# Editing a nanobody against BolA

A histidine on a helix of BolA, a protein from Pseudomonadota, lay against two ring-shaped side chains from the third binding loop (CDR3) of a designed nanobody. Around it, the site combined helical surface with the edge of a strand. Every structure and binding effect described here was computed, and none was measured.

Target sequence: MNKHLDTKNKIEQILLTWGATKVTVTDNSHLHVGHEGAKSGGGHFAVWVQSPEFNGLSRIKSHRLVYQQLNQLFTSGAIHALEVDATS

Starting nanobody: QVQLVESGGGMVQPGGSLRLSCAASGFTFSKSALSWVRRAPGKGPEWVSTIDAEDGTTSYADSVKGRFTISRDNAKNTLYLQMNSLKPEDTALYYCTALPIYRLLPFHLFDFYWGQGTQVTVSS

Folding the sequences together gives this model.
């Protein structure tokens, strides 16, 4: 089983359950081959998230809201780095 | 480059107290969420506590609520964990973690870093 595929699916599932209307997740681990991603085993992901939860929020606040839903994946080591683009 | 250096660990009897420190550099400390994570012998990482950058909201694992207090001093770029009423099950290597934010339009990048850990041993 590809653990990065499992992580990609978990990211999508968590965000959709939380209230996103559209989620696109890309595994960019191959584009970020450096000392952190290759050494830790955690993945580098990019997410595009659409949700009414972002209405009225600044971009940085919207992007923080996304990572907060995924905190446990950082702690577990499943994610090392996350690029976020959040729109309402 | 990001550096996180923990200190303040040691041996203490059950019921005792310790205060852990984490000196940070190489990123904008005040804008990063900061956490403590511990790893007991033979176990995976266990989240302990987080202090958020935006509003300073703190959160704790159920196993440490009421006994541990997370705090930060942005002027000193230092994260703290006050541990009271320590139990043998608190024995672990305690890591400081940080989640610096970088602007990469149209994205923000959240990059996760660990320190090397400080050992806490609670034993009679």
């Amino acid at each position: 089983m590809n653990k990065h595929l499992d992580t990609k699916n978990k990211i999508e599932q968590i965000l959709l359950t939380w209230g996103a209307t559209k989620v696109t997740v890309t595994d960019n681990s191959h584009l970020h081959v450096g000392h952190e991603g290759a050494k830790s085993g955690g993945g580098h992901f990019a997410v595009w998230v659409q949700s009414p939860e972002f209405n009225g929020l600044s971009r940085i606040k919207s992007h923080r809201l996304v990572y907060q839903q995924l905190n446990q994946l950082f702690t577990s080591g499943a994610i090392h780095a996350l690029e976020v683009d959040a729109t309402s | 480059q990001v550096q996180l250096v923990e200190s303040g660990g040691g041996m203490v009897q059950p019921g005792g107290s310790l205060r852990l420190s984490c000196a940070a550099s190489g990123f904008t400390f005040s804008k990063s969420a900061l956490s403590w994570v511990r790893r007991a012998p033979g176990k995976g990482p266990e989240w302990v506590s987080t202090i958020d950058a935006e509003d300073g909201t703190t959160s704790y694992a159920d196993s440490v609520k009421g006994r541990f207090t997370i705090s930060r001093d942005n002027a000193k770029n230092t994260l703290y964990l006050q541990m009271n009423s320590l139990k043998p099950e608190d024995t672990a290597l305690y890591y400081c973690t940080a989640l610096p934010i970088y602007r990469l339009l149209p994205f923000h990048l959240f990059d996760f870093y660990w320190g090397q850990g400080t050992q806490v041993t609670v034993s009679s």

Residues are numbered sequentially along each chain, not by an antibody scheme. That histidine was target H63, and the two rings were binder H108 and F110. Each mutant was made from and compared with the parent sequence, meaning the best design up to that point. Edits lay in CDR3 unless noted.

1. The first mutant combined L109D and F112N. Binder L109 had rested on target E83, while F112 lay against target F74 and hydrogen-bonded to H80 through the backbone. The variant was predicted to bind far worse, and no reliable pose emerged. Both edits traded hydrophobic bulk for a small polar group, and the aspartate may also have been repelled by E83.

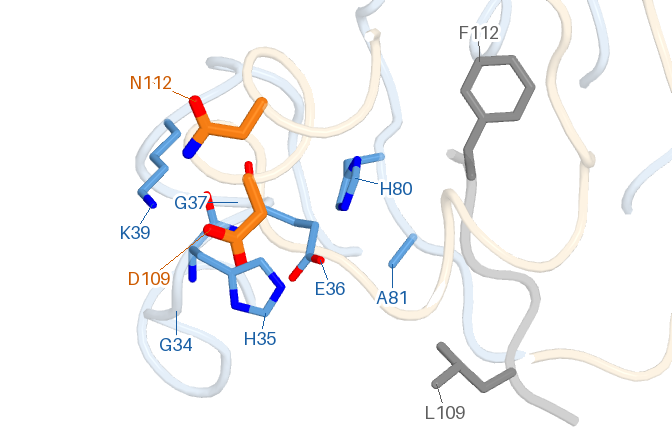
L109D and F112N laid onto the parent's pose near target H35, H80 and A81, with old side chains gray, new ones orange and target residues blue. These views use one predicted model apiece and draw its polar contacts as dashes; the discussion ignores those that don't recur across predictions.

2. L99R and L109M replaced binder leucines that had touched target Y67 and F74, and target E83, respectively. Following these edits, BolA was expected to be bound far worse than by the parent sequence. The complex could not be modelled with confidence. A charge beside two aromatic rings may have been costly to bury, although the methionine could also have contributed.

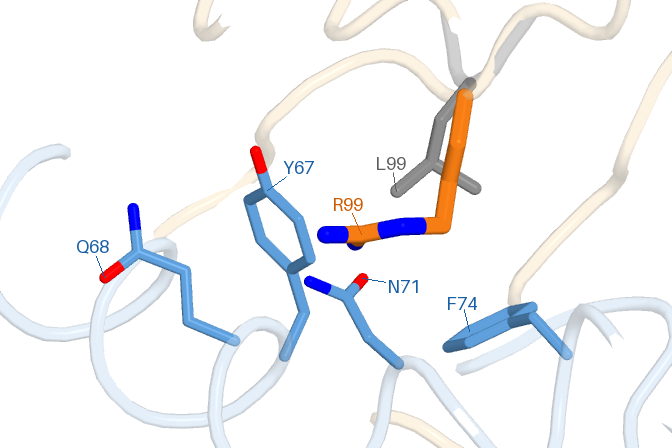
L99R laid onto the parent's pose near target Y67, Q68, N71 and F74.

3. L104R came with H108W. Binder L104 had only grazed target E83, whereas H108 sat against target I60 and H63, hydrogen-bonded to H63 and paired its backbone with V84. The binder bearing both edits was predicted to engage the target far less tightly than the parent sequence did. Its placement was uncertain, but tryptophan may have been too large for a position held so close to the strand.

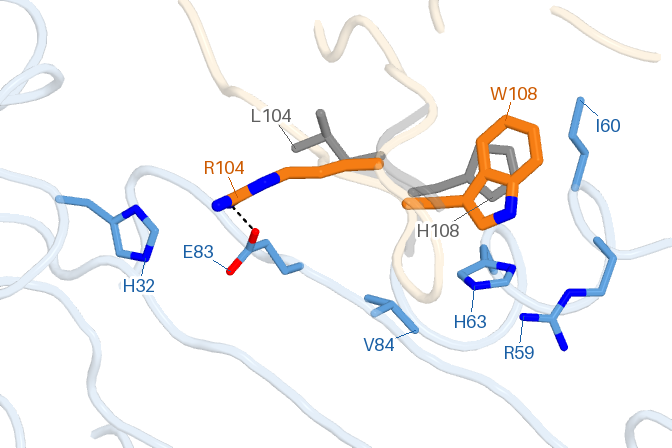
H108W and L104R with target I60, H63, E83 and V84.

4. I101D and P106Y were tried together. Binder I101 had touched target I60, and P106 had leaned on target D85 while making a backbone hydrogen bond to R59. This variant bound far worse in the prediction and had no dependable pose. Losing either a hydrophobic contact or proline's restraint on the loop could have been responsible.

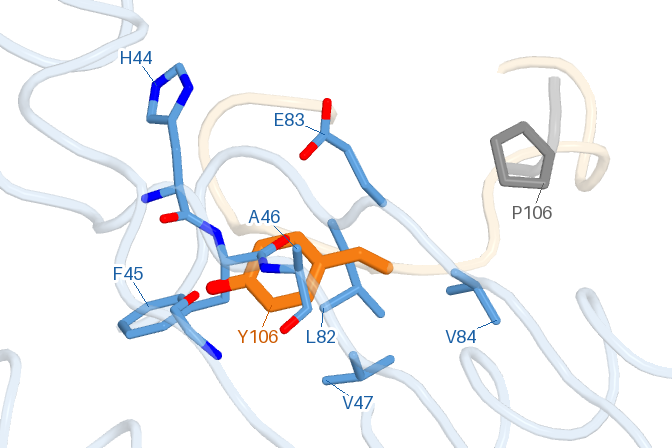
P106Y laid onto the parent's pose near target H44, A46, E83 and V84.

5. F110V shrank a binder residue that had nestled among target H63, R64, Y67 and V84, with its backbone bonded to L82. Following this single edit, the target was predicted to be bound far worse than by the parent sequence. No trustworthy complex resulted. Valine is hydrophobic too, so the likely problem was its shape, too short to fill the space occupied by the ring.

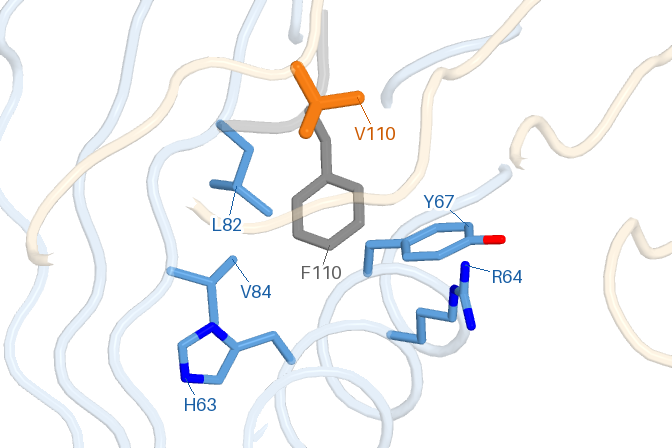
F110V laid onto the parent's pose among target H63, R64, Y67, L82 and V84.

6. H108Y and F110Y put tyrosine at both binder positions flanking target H63, where H108 had supplied a hydrogen bond and F110 had also reached target R64, Y67 and V84. The resulting binder was computed to engage BolA far less tightly than the parent sequence did. It could not be placed reliably. Both side chains grew, so crowding was plausible, as was burial of an unpaired hydroxyl.

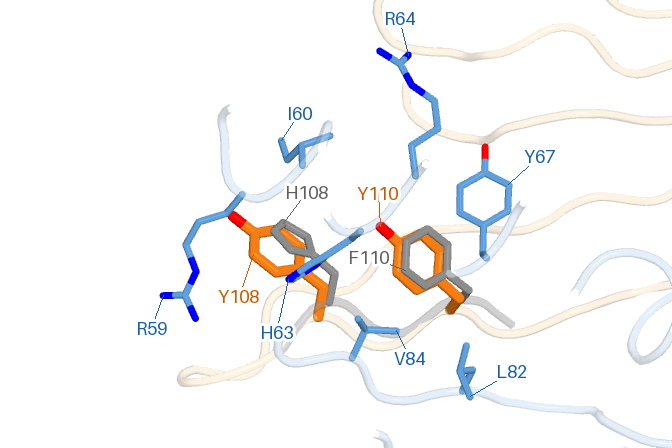
H108Y and F110Y with target I60, H63, R64, Y67 and V84.

7. F107R and F112M removed two binder phenylalanines. F107 had covered target W48, E83, V84 and D85, and F112 had met target F74 and H80. The variant was predicted to bind better and became the parent sequence. R107 gave up W48 but formed a salt bridge with E83, while M112 kept the old contacts and added packing against target T75 and H80. Elsewhere, binder W47 reached T75 and L104 settled against E83, though P106 slipped off D85. Arginine probably suited the acidic strand, and flexible methionine may have fitted its surroundings more closely, but neither edit was tested alone.

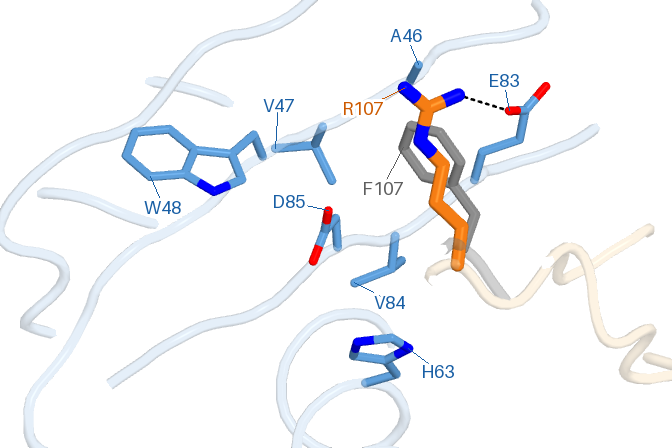
F107R with target W48, E83, V84 and D85.

8. R107W was paired with F110V. Binder R107 had formed the salt bridge to target E83, and F110 had filled the space by target H63 and Y67. Following these edits, the target was expected to be bound far worse than by the parent sequence. There was no reliable pose to inspect. F110V had already been damaging alone, so the result said little about tryptophan at 107.

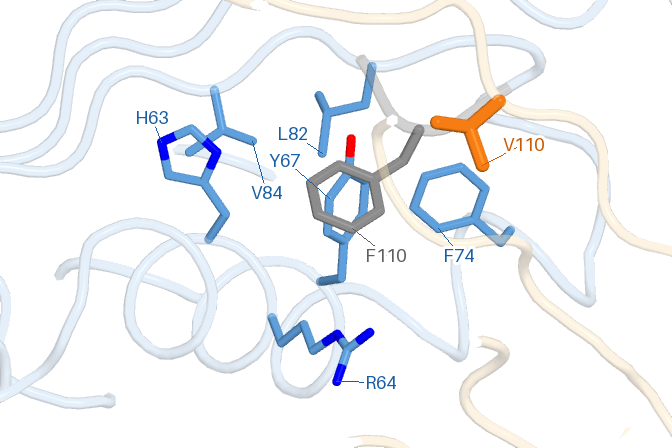
F110V with target H63, R64, Y67, F74 and V84.

9. I101D and P106E introduced two acids. In the parent sequence, binder I101 touched target I60 and R64, and the backbone of P106 bonded to target R59. The binder bearing this pair was predicted to engage the target far less tightly. No convincing arrangement was found, suggesting that nearby arginines were not enough to offset lost packing or a loosened loop.

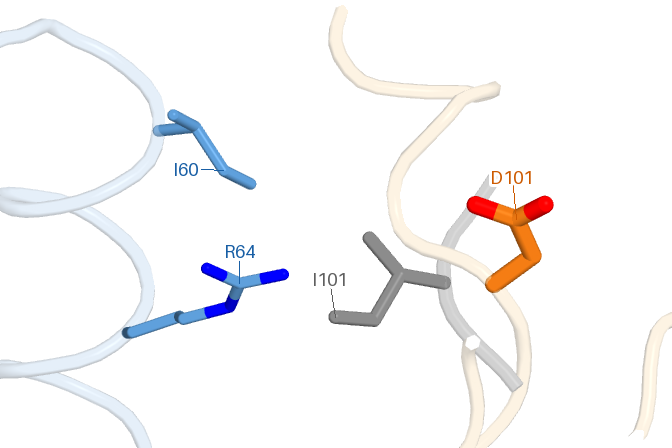
I101D laid onto the parent's pose beside target I60 and R64.

10. F110Y and M112H altered the binder ring next to target H63 and Y67 and the methionine lying on target F74, T75 and H80. The variant was modelled as binding far worse, with its position unresolved. Both mutants containing F110Y had now fared badly, consistent with an unwelcome hydroxyl, although each carried a second edit that might have explained the loss.

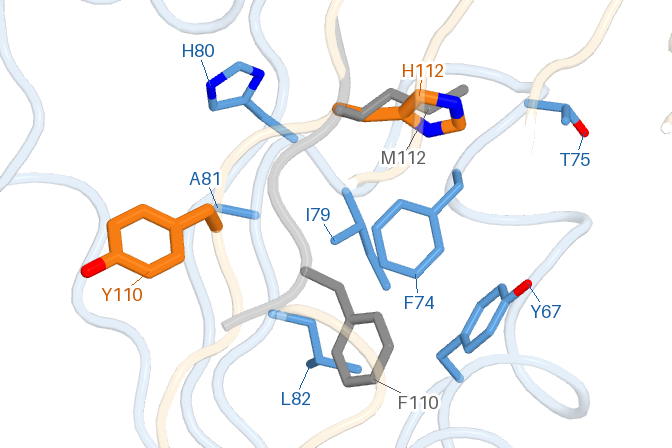
F110Y and M112H laid onto the parent's pose near target Y67, F74, T75 and H80.

11. I101E alone replaced the binder isoleucine that had rested against target I60 and R64. Following the edit, BolA was predicted to be bound far worse than by the parent sequence. The new contacts could not be established. In this version of the loop, glutamate apparently could not make up for the isoleucine's packing, despite the positive charge close by.

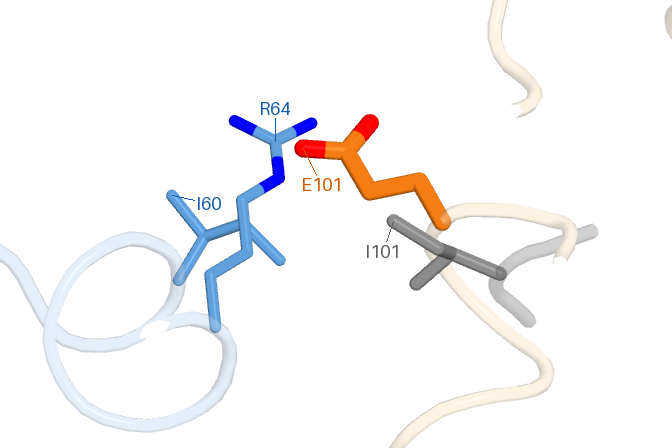
I101E laid onto the parent's pose beside target I60 and R64.

12. L109F and F110W enlarged neighbouring binder residues, the first of which had touched target E83 and the second target H63, R64, Y67 and V84. The binder bearing them was expected to engage the target far less tightly than the parent sequence did. It adopted no credible pose. Together with the valine and tyrosine results, this suggested a space sized for phenylalanine at 110, though L109F may have shared the blame.

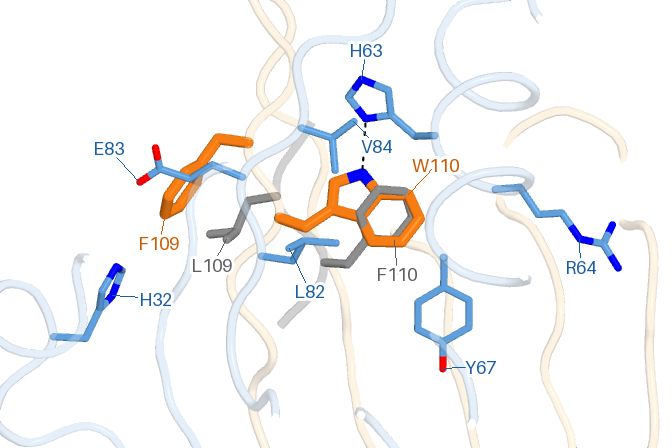
L109F and F110W with target H63, R64, Y67, E83 and V84.

13. I101E was combined with H108T. Binder I101 had contacted target I60 and R64, while H108 had touched target I60 and H63 and hydrogen-bonded to H63 and V84. The variant was predicted to bind better, and both edits entered the parent sequence. E101 lay along R64 and formed a salt bridge with it, and T108 kept the histidine's contacts with a smaller side chain. Binder R103 also reached I60, while L104 left target E83. Since I101E alone had hurt the same parent, its effect depended on position 108. Perhaps threonine let the loop settle where the salt bridge could form, but H108T was never tried alone.

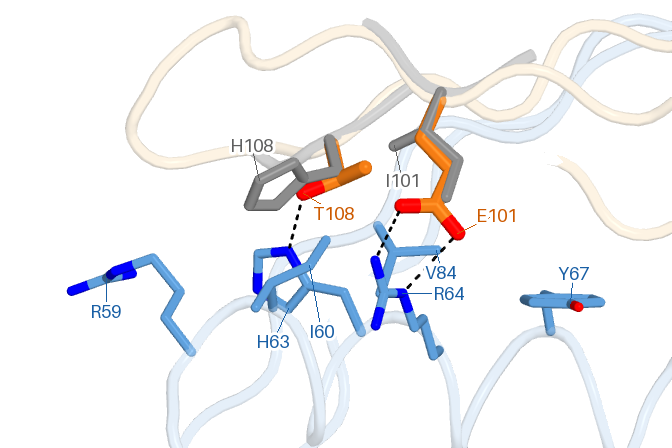
I101E and H108T with target I60, H63, R64 and V84.

14. L109Y changed the binder leucine resting on target E83. Following this edit, the target was computed to be bound worse than by the parent sequence. Y109 hydrogen-bonded to target H44 and touched A81 and E83, and binder R107 added packing on E83, while the binder's framework residue P45 lost target S76. These contacts did not readily explain the decline, a reminder that an added hydrogen bond need not improve a design.

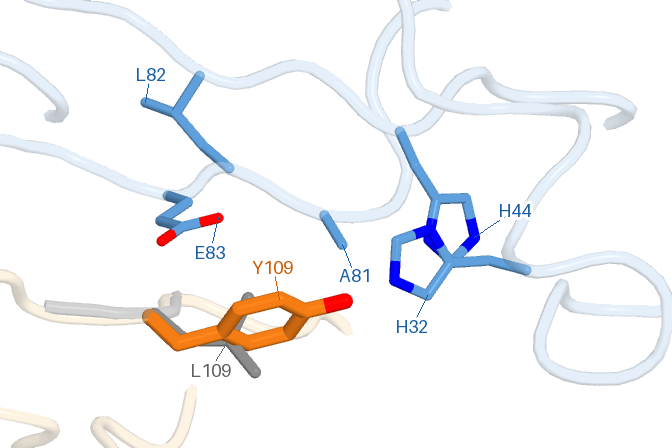
L109Y with target H32, H44, A81 and E83.

15. L99Y and M112L edited two binder residues that shared target F74, with L99 also touching target Y67 and M112 touching T75. The binder bearing both was predicted to engage BolA far less tightly than the parent sequence did. Its pose remained unclear. Tyrosine may have crowded the target's rings, or branched leucine may have fitted less easily than methionine.

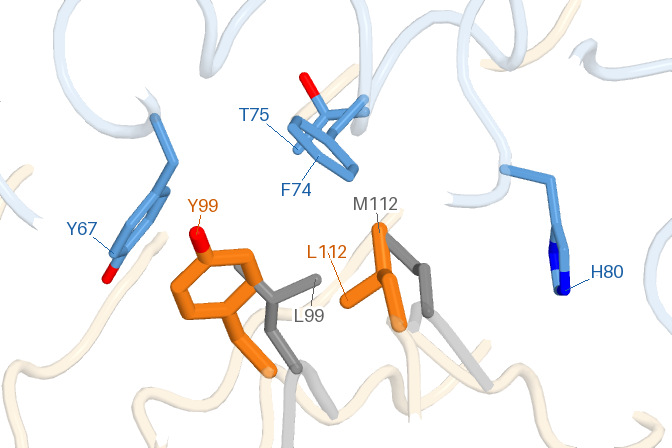
L99Y and M112L laid onto the parent's pose near target Y67, F74, T75 and H80.

16. A33L, in CDR1, accompanied T108V. Binder A33 had just brushed target Y67, and T108 had touched target I60 and hydrogen-bonded to H63. The variant was predicted to bind far worse. L33 reached target R64 and Y67, binder K31 gained a backbone hydrogen bond to R64, and the framework contacts shifted. V108 kept its backbone pairing with target V84 but lost I60 and the bond to H63. Valine is close to threonine in shape, so the missing hydroxyl was a likely cause, though the larger L33 may also have displaced the binder.

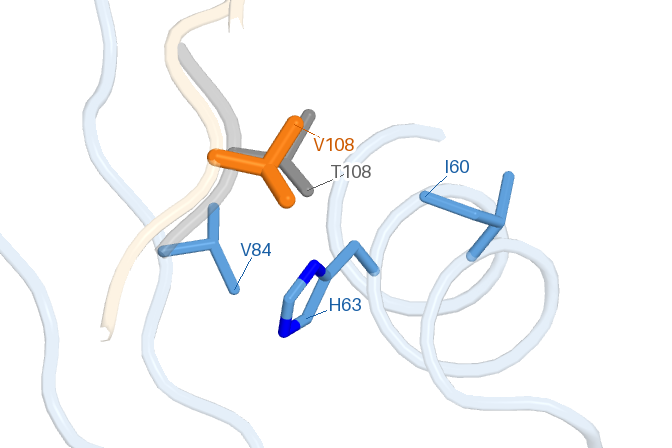
T108V with target I60, H63 and V84.

17. L99Y and R107S replaced the binder leucine against target Y67 and F74 and the arginine paired with target E83. Following these edits, the target was expected to be bound far worse than by the parent sequence. No reliable structure was obtained. Serine could not supply a salt bridge, and tyrosine may again have been too bulky, but the two effects could not be separated.

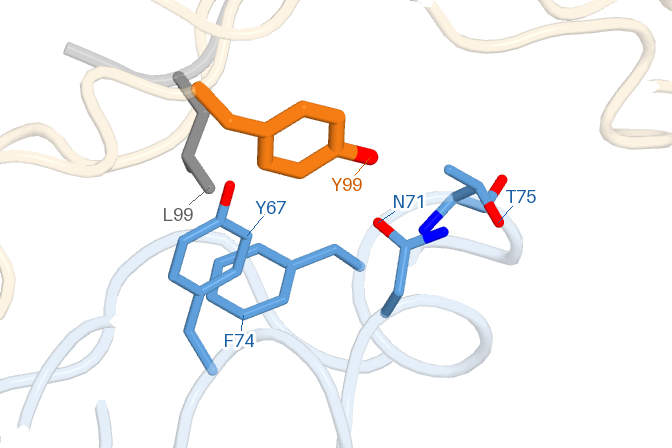
L99Y laid onto the parent's pose near target Y67, N71, F74 and T75.

18. D111E lengthened, by one carbon, a binder acid that had hydrogen-bonded to target H80. The binder bearing it was predicted to engage the target more tightly than the parent sequence did, and the edit was carried forward. E111 retained the hydrogen bond and also lay against target H80 and A81. The extra reach probably added packing without sacrificing the polar interaction.

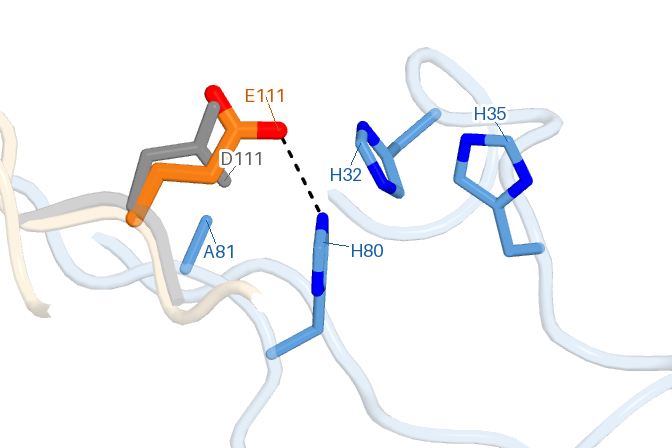
D111E with target H32, H35, H80 and A81.

19. T108V and E111R changed two hydrogen-bonding binder residues, T108 beside target I60 and H63, and E111 beside target H80 and A81. The variant was predicted to bind worse than the parent sequence. V108 again lost I60 and the bond to H63, and R111 only skimmed target H35, H44, H80 and A81. Binder M112 gained target T75, while P106 lost target D85. Each edit removed a hydrogen bond to a histidine, so either or both could have caused the decline.

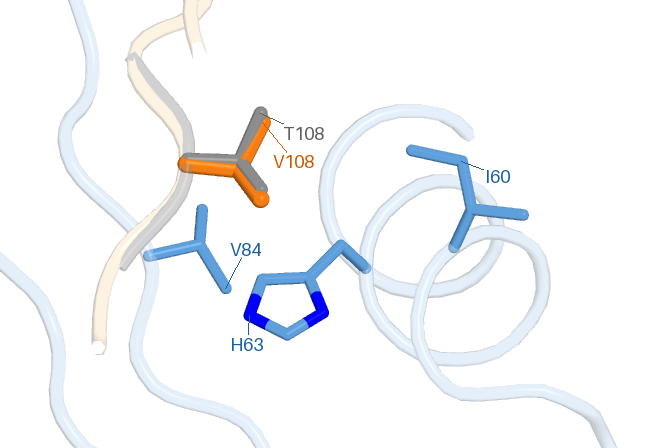
T108V beside target I60, H63 and V84.

The best design overall was mutant 18, which carried I101E, F107R, H108T, D111E and F112M. It was predicted to bind far better than the starting nanobody, and its interface was modelled with confidence.

Final sequence: QVQLVESGGGMVQPGGSLRLSCAASGFTFSKSALSWVRRAPGKGPEWVSTIDAEDGTTSYADSVKGRFTISRDNAKNTLYLQMNSLKPEDTALYYCTALPEYRLLPRTLFEMYWGQGTQVTVSS

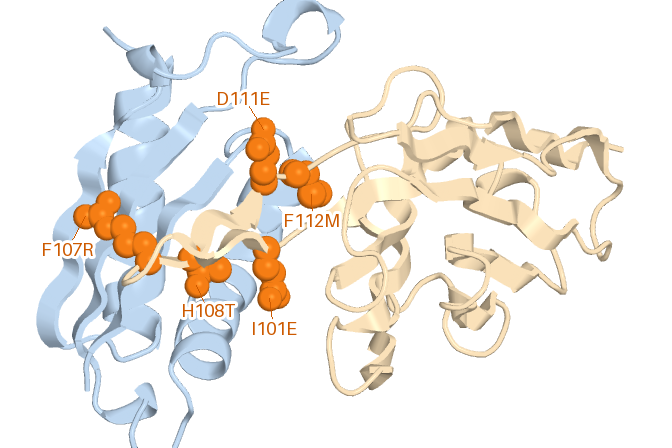
The whole final complex, with the target pale blue, the binder pale orange and side chains that differ from the start as orange spheres.

The predictions favored a CDR3 whose backbone bonded at positions 108, 110 and 112 to target V84, L82 and H80. Along this stretch, they favored phenylalanine at 110, a small hydrogen-bonding threonine at 108 facing target H63, and leucine over tyrosine at 109. Hydrophobic binder L99 and M112 covered target F74. The binder's framework added V37, W47 and W114 against target T75, and P45 against target S76.

Around that core, the favored designs placed polar and charged groups within reach of specific partners: arginine at 107 for target E83, glutamate at 111 for target H80, and glutamate at 101 joining binder E54 at target R64. The arginine was only seen to help alongside F112M, and the glutamate at 101 only alongside H108T.

The clearest things to avoid were valine at 110, tyrosine at 109, and an acid at 101 while histidine remained at 108. On the weaker evidence of paired edits, the predictions also disfavored larger rings at 108 or 110, loss of the hydroxyl at 108, arginine or tyrosine at 99, replacement of binder P106, and a positive charge at 111.